Side-chain substitutions in a minibinder against RidA

The target is the enamine deaminase RidA from Bacillales. Its binding site combines a hydrophobic patch, a helix bearing both aromatic and charged residues, and a loop with an exposed aspartate.

Target sequence: MKKINPDTLTSIVTSLISQIVVAPVSQLAFISGQVALNEKGELIGEGDYGLQAKQVFTNVKLALEAIATGPENIVQMKIHVVNHKPELVDSIFRAGFEVFGDQWPLTASTFIGVQALGFEEWLVEVDAIVAISH

The starting binder has 74 residues and meets the site mainly through its first helix.

Starting sequence: SSPSFQVKVRIIRIQVIKLEVLLDQGGSDKSIEELYNEIRENIMVAAEEDPKDEELLELIRRLERIMERFEARQ

Backbone model:
């Protein structure tokens, strides 16, 4: 997997994302948008963006484990935050770093605010595309 | 400060958060030193535009406190 950050695109964000990811693939896995529900369907961190983000990234990690891979094979990740404001960025990334540590993946990334998710109490949703090579 | 400067400072803040988390979790010396060097480079670039920005100066002090903790575990 190659991470390409050409000097014709900004480098200001490349400590958090990669501008381009090129993956040799035999298969693609698509991780459905994860929300802050645990395995029993219970909401973790009601009203709390940081706690919900931590559960969301934990669920992404569990999905990776279920297909015998790690965050290093994530090609693309999209982060959706309900009623996003700039001060929430710290809480979301802190949660990601707490789950993945120095394995935080530099992916082709989107981080956006949305009006709502599937249910009103869900504040954060993350989906991902994963490359599987043989 | 310009919008580009504000983005640089936000990126530095997120990197400082990562360094704090890595240190709190007992991250390797190599990972911490590499991230610290990257943050230092980004601070130098931002300081060329506005060396007196209060948020940037606070991030520098925060980084110093983190590195004192790192050195103390040595």

All structures and binding effects here are computed predictions, not measurements. Each variant is compared with its parent, the best design so far. Residues belong to the binder unless labelled as the target's.

1. S4E+I11R. On helix 1, S4 grazes target I12, while I11 rests on target V13 and L16. If the pair is introduced, the predicted verdict for binding is severe impairment. E4 stays peripheral, and R11 shifts to target I12 and S15. The likely cost is trading hydrophobic contact for a charge, though S4E may contribute.

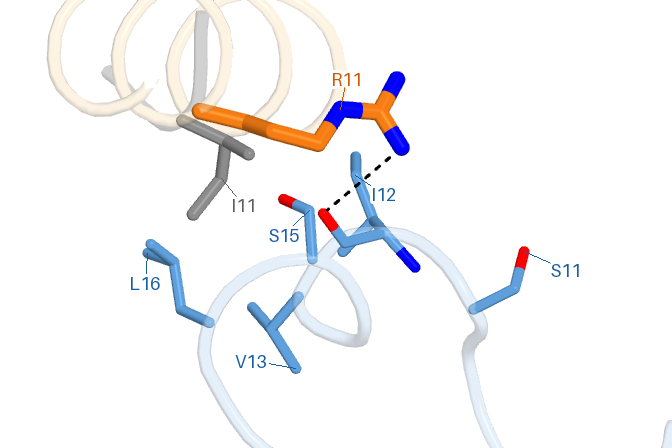
I11R beside target I12, V13, S15 and L16, with the old side chain gray, the new one orange and target residues blue. The close-ups each come from a single predicted structure, whose polar contacts are dashed; the discussion ignores those that don't recur across predictions.

2. S4A+V7L+K18F+G27K. S4 skims target I12, V7 packs against it, K18 lies on target F97, and loop residue G27 has no stable partner. Should these be adopted, the target is expected to be held more tightly, and this variant becomes the parent. A4 and L7 keep the old contacts, F18 reaches target F97, G101 and W104, and K27 meets target D102. On helix 2, E38 and N42 gain hydrogen bonds to target S15. An aromatic ring plausibly suits the aromatic patch better than lysine, but no substitution is isolated.

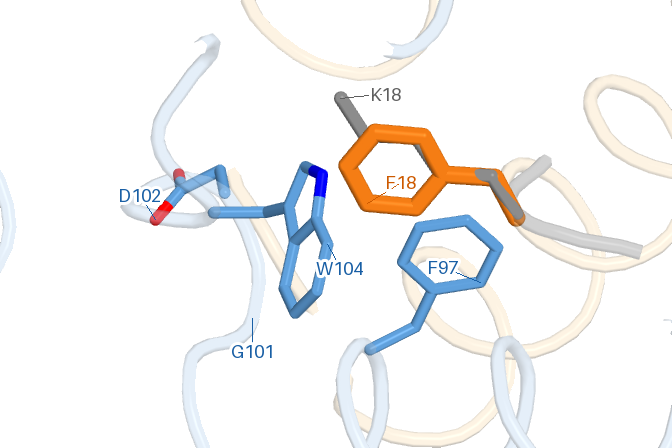
K18F with target F97, G101, D102 and W104.

3. R10Y+I17F. R10 brushes target P86, and I17 lies against target D90 and R94. By prediction, this variant may well bind far less tightly than the parent. It has no reliable modelled pose, so contacts cannot explain the result.

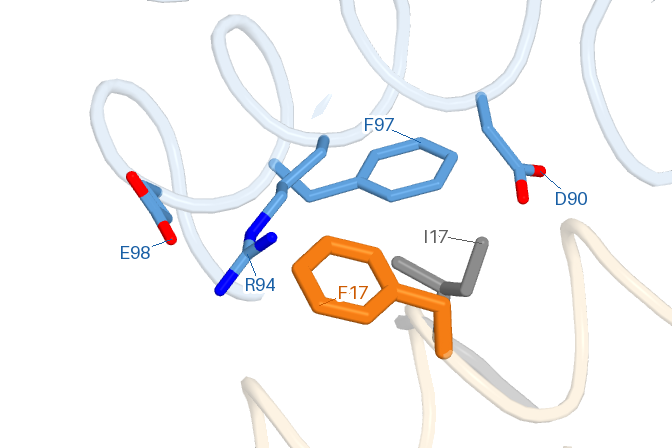
I17F with target D90, R94, F97 and E98.

4. A4I+L7F. A4 grazes target I12, and L7 rests on it. If both are introduced, the computed verdict is essentially no change, and the parent stays. Both new side chains touch target I12 only lightly, suggesting that this end of helix 1 tolerates larger hydrophobic residues without profiting from them.

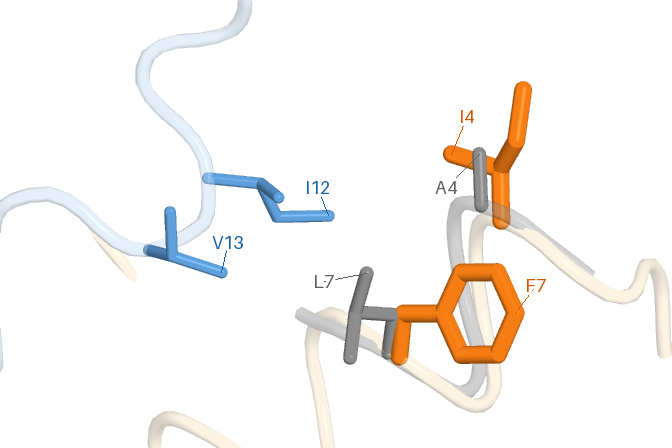
A4I+L7F with target I12 and V13.

5. I17W+E20W. I17 contacts target D90 and R94, and E20 forms a salt bridge with that arginine. Should the pair be adopted, the predicted hold on the target is far weaker. No dependable pose emerges. Two bulky rings may not fit against this charged stretch, but there are no contacts to confirm it.

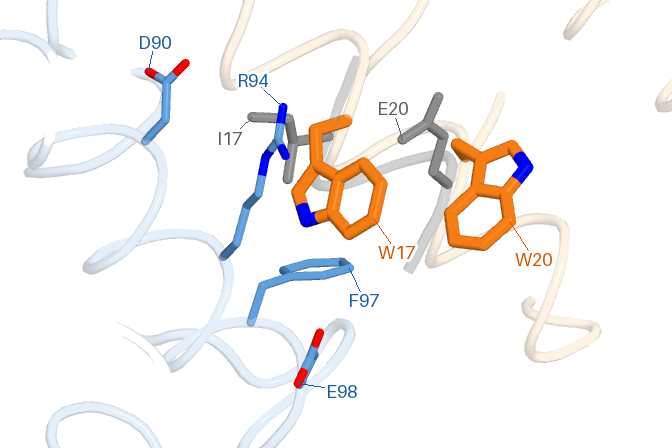
I17W+E20W with target D90, R94, F97 and E98.

6. I11V+Q15L. I11 sits on target V13 and L16, while Q15 touches and hydrogen-bonds to target S15. As modelled, this variant may well bind more tightly than the parent, which it replaces. V11 contacts target I12, V13 and L16, and L15 covers target S15 and L16. L7 also reaches target V13, and E38 settles against target S15. Together, the smaller valine and nonpolar leucine seem to improve packing enough to outweigh the lost hydrogen bond.

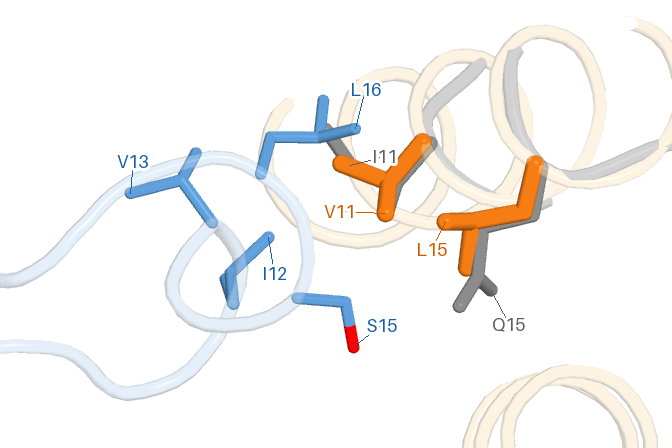
I11V+Q15L with target I12, V13, S15 and L16.

7. K8A+E20Q+L22I+S31Y. K8 lies on target I12, E20 pairs with target R94, L22 covers target G101 and D102, and S31 on helix 2 hydrogen-bonds to that aspartate. If these are introduced, binding is predicted to suffer. A8 scarcely reaches target I12, Q20 loses the salt bridge, I22 keeps only target G101, and Y31 touches target D102 without a hydrogen bond. Several small losses probably add up.

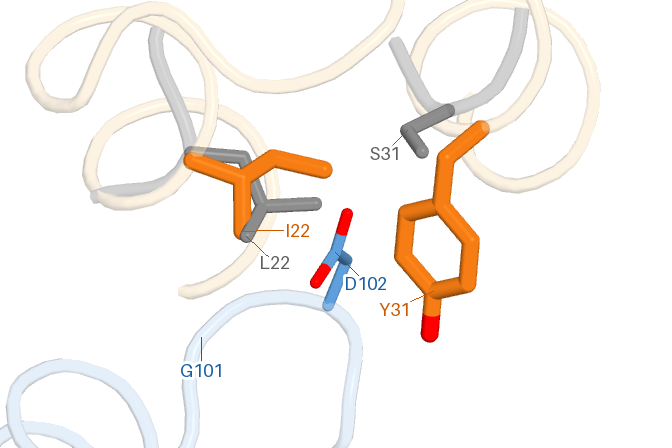
L22I+S31Y with target G101 and D102.

8. V11F+I17K+S31Y+N42Q. V11 sits among target I12, V13 and L16, and I17 against target D90 and R94. S31 and N42 hydrogen-bond to target D102 and S15, respectively. Should the set be adopted, the target is expected to be held much more weakly. F11 keeps the same partners, and K17 forms a salt bridge with target D90 but leaves target R94. Both hydrogen bonds disappear, and L7, R13 and I14 lose some packing, which the new bridge apparently cannot offset.

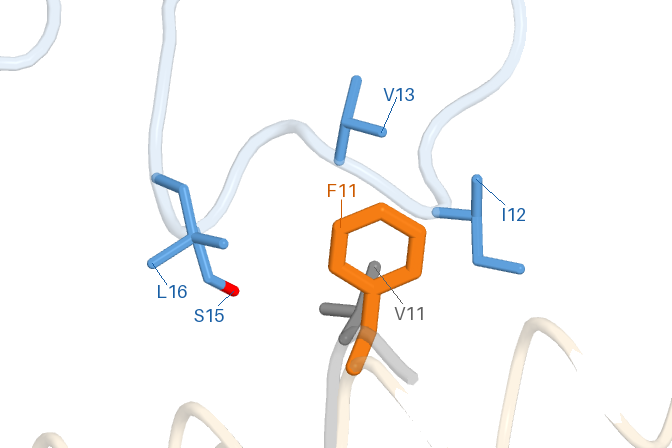
V11F with target I12, V13, S15 and L16.

9. R13Y+I17V+E20I+K27R. R13 and E20 form salt bridges with target D90 and R94, respectively, I17 touches both partners, and K27 lies on target D102. This variant may well bind far less tightly than the parent, the prediction says. Both bridges go, and V17 retains only target R94. New bridges join R27 to target D102 and R10 to target D90, so the placement of a charge pair seems to matter more than its mere presence.

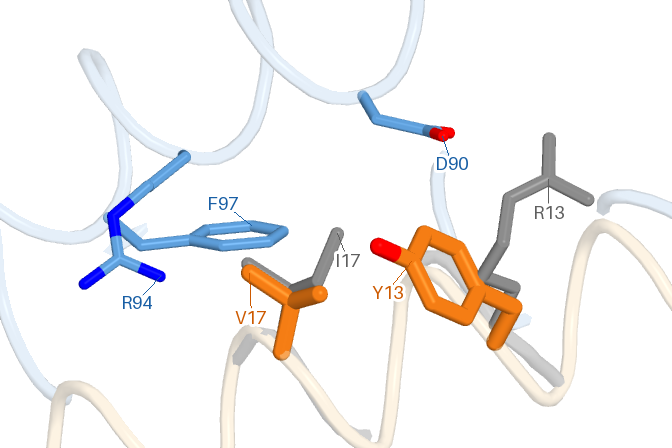
R13Y+I17V with target D90, R94 and F97.

10. E38Y+R62I. E38 hydrogen-bonds to target S15, and R62 on helix 3 sits near the like-charged target R94. If the pair is introduced, the computed verdict is impairment. I62 removes the charge apposition but makes no lasting contact. Y38 still touches target S15, yet neither it nor N42 hydrogen-bonds there, and L15 leaves target L16. These losses probably exceed any relief from repulsion.

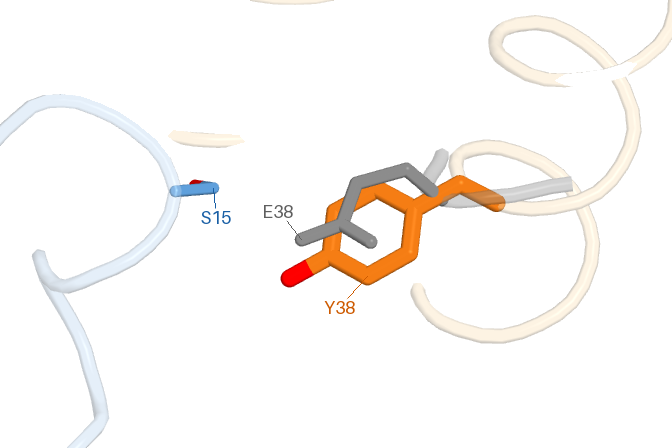
E38Y with target S15.

11. L7E+I17G+E38A+N42W. L7 covers target I12 and V13, I17 meets target D90 and R94, and E38 and N42 hydrogen-bond to target S15. Should these be adopted, the modelled grip on the target is much weaker. E7, G17 and A38 make only glancing contacts, W42 lies on target S11 and I12, and V11 loses target V13 and L16. The added ring seems a poor exchange for the lost packing and hydrogen bonds.

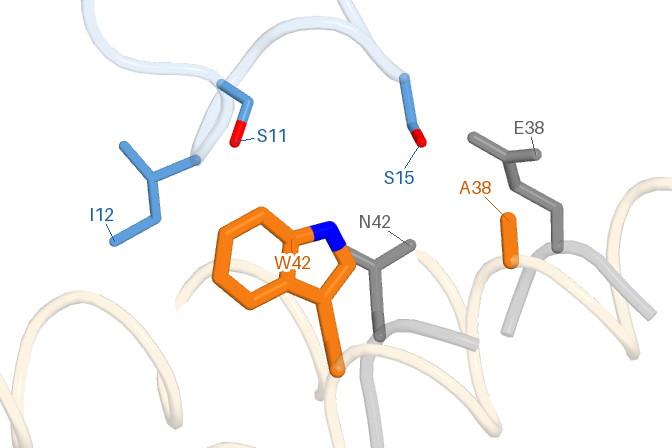
E38A+N42W with target S11, I12 and S15.

12. R10W+V11F. R10 skims target P86, and V11 nestles against target I12, V13 and L16. As computed, this variant may well bind less tightly than the parent. W10 reaches target V89 and F11 adds target S15, but L7, S31 and E38 each lose packing. L7 leaves target V13 in both variants carrying F11, hinting that a ring here displaces its neighbours.

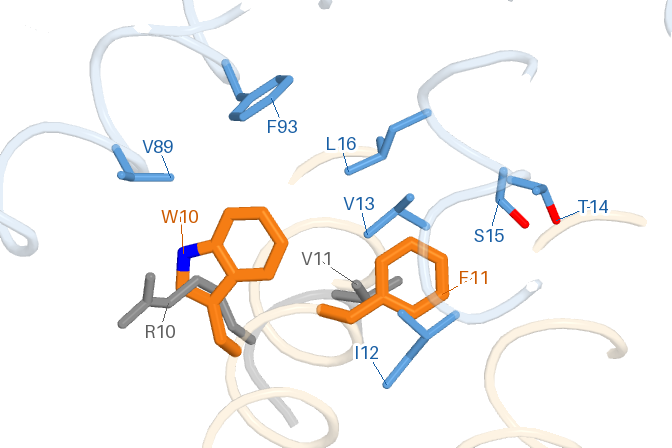
R10W+V11F with target I12, V13, S15, L16, V89 and F93.

13. F18I+V21Q. F18 lies against target F97 and W104, and V21 against target F97 and E98. If both are introduced, a large impairment of binding is predicted. I18 keeps only target F97, Q21 turns to target R94, and V11, R13 and I14 lose contacts. Reduced hydrophobic cover of the aromatic patch may unsettle much of helix 1.

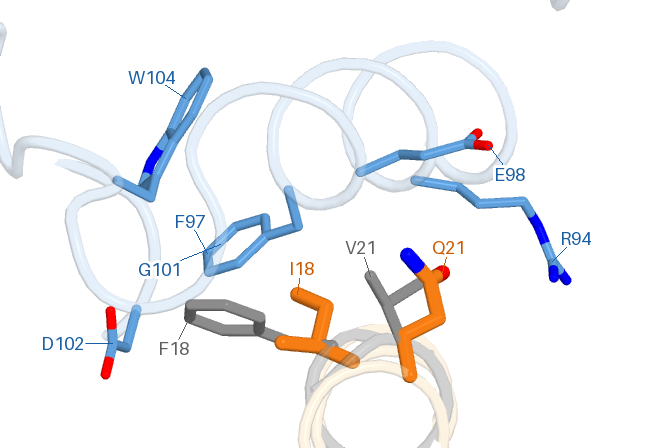
F18I+V21Q with target R94, F97, E98 and W104.

14. L15K+S31H. L15 spans target S15 and L16, and S31 hydrogen-bonds to target D102. Should the pair be adopted, the target is predicted to be held far more weakly. H31 preserves the hydrogen bond, but K15 loses target L16, E38 leaves target S15, and F18 slips from target W104 toward target G101 and D102. A charge beside the hydrophobic patch is a plausible cause, although the larger histidine may share responsibility.

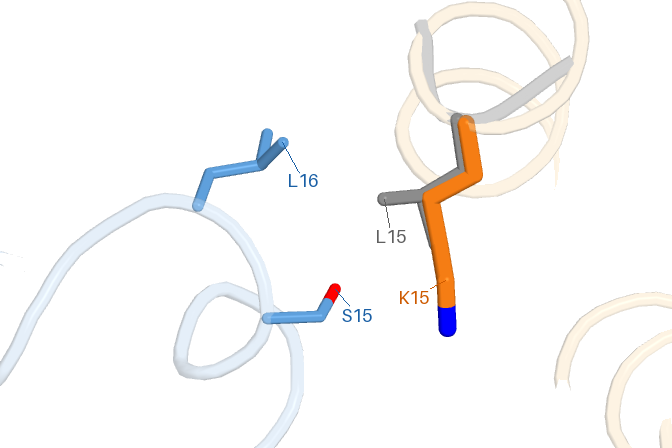
L15K with target S15 and L16.

15. L15F+K27E. L15 contacts target S15 and L16, and K27 rests on target D102. By prediction, this variant may well bind much less tightly than the parent. F15 keeps both partners, but target S15 loses its packing with E38 and its hydrogen bond to N42. E27 puts a negative charge near target D102. Crowding and repulsion could both contribute.

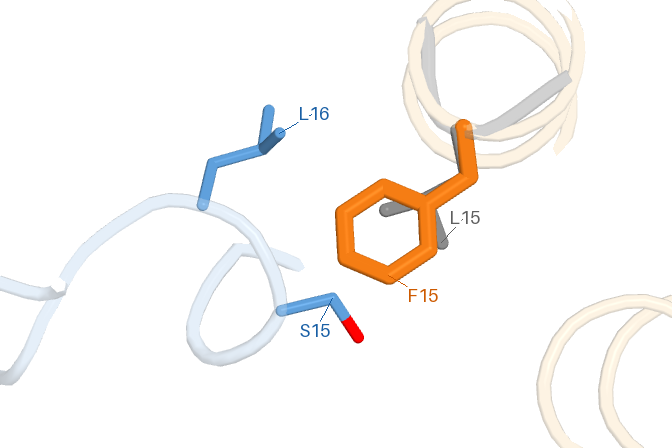
L15F with target S15 and L16.

16. R10I+E20A+L22K+K27E. R10 brushes target P86, E20 pairs with target R94, L22 covers target G101 and D102, and K27 touches that aspartate. If these are introduced, the expected verdict for binding is impairment. I10 and A20 have no stable partners. K22 forms a salt bridge with target D102, while E27 hydrogen-bonds to that residue's backbone despite their like charges. The new bridge may partly cushion the repulsion and the loss of the old one.

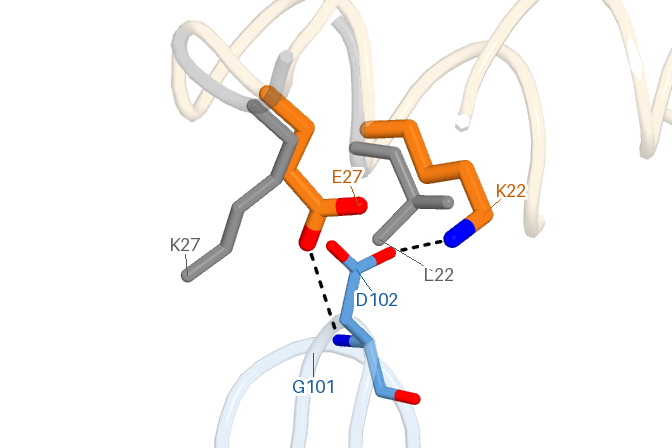
L22K+K27E with target G101 and D102.

17. L7G+L15F+F18A+E38S. L7 lies on target I12 and V13, L15 on target S15 and L16, and F18 on target F97 and W104. E38 hydrogen-bonds to target S15. Should the set be adopted, the computed hold on the target is far weaker. F15 retains its partners, but G7 only grazes target I12, A18 misses target W104, and both helix 2 hydrogen bonds to target S15 vanish. The shortened side chains probably leave both ends of the site underfilled.

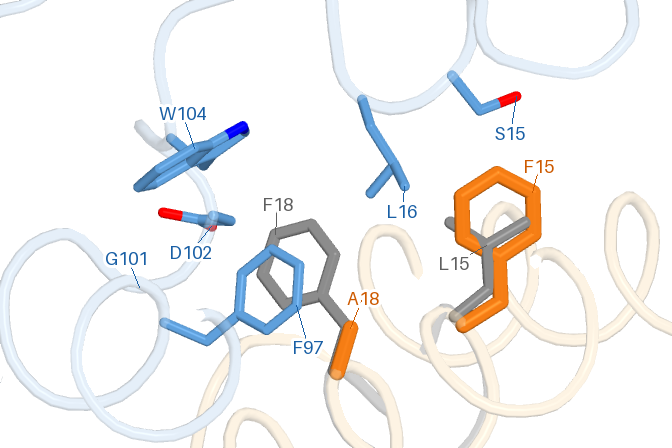
L15F+F18A with target S15, L16, F97 and W104.

The best design is variant 6, which carries S4A+V7L+I11V+Q15L+K18F+G27K. It is predicted to bind far better than the start, and its interface is modelled with confidence.

Final sequence: SSPAFQLKVRVIRILVIFLEVLLDQGKSDKSIEELYNEIRENIMVAAEEDPKDEELLELIRRLERIMERFEARQ

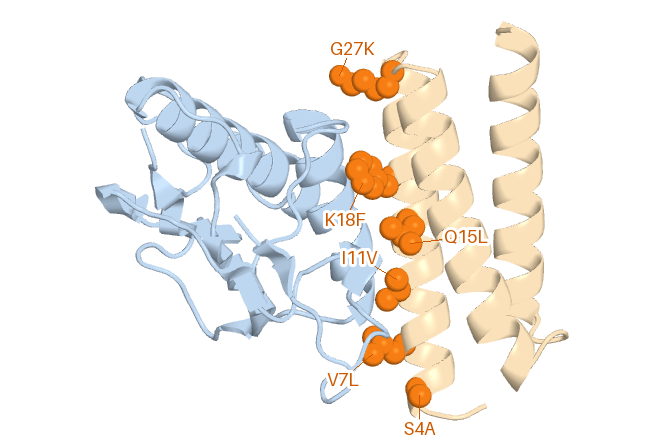
The final complex, with the target pale blue, the binder pale orange and side chains that differ from the start as orange spheres.

The predictions favor a hydrophobic stripe along helix 1, although every variant combines substitutions, so preferences at single positions are inferences. L7, a compact V11 and L15 cover the patch around target I12, V13 and L16. I14, never varied, contacts target L16, V89, F93 and F97. An aromatic F18 reaches target F97 and W104, with V21 alongside. Isoleucine appears to suit position 17, since every variant replacing it fares far worse.

Around that stripe, the predictions favor salt bridges from R13 to target D90 and from E20 to target R94, and hydrogen bonds from E38 and N42 to target S15. Near target D102, they favor L22, K27 and a small hydrogen-bonding S31. They disfavor charges or rings at positions 11 and 15, a smaller residue at 18, an acid at 27, and new contacts gained at the expense of this polar rim.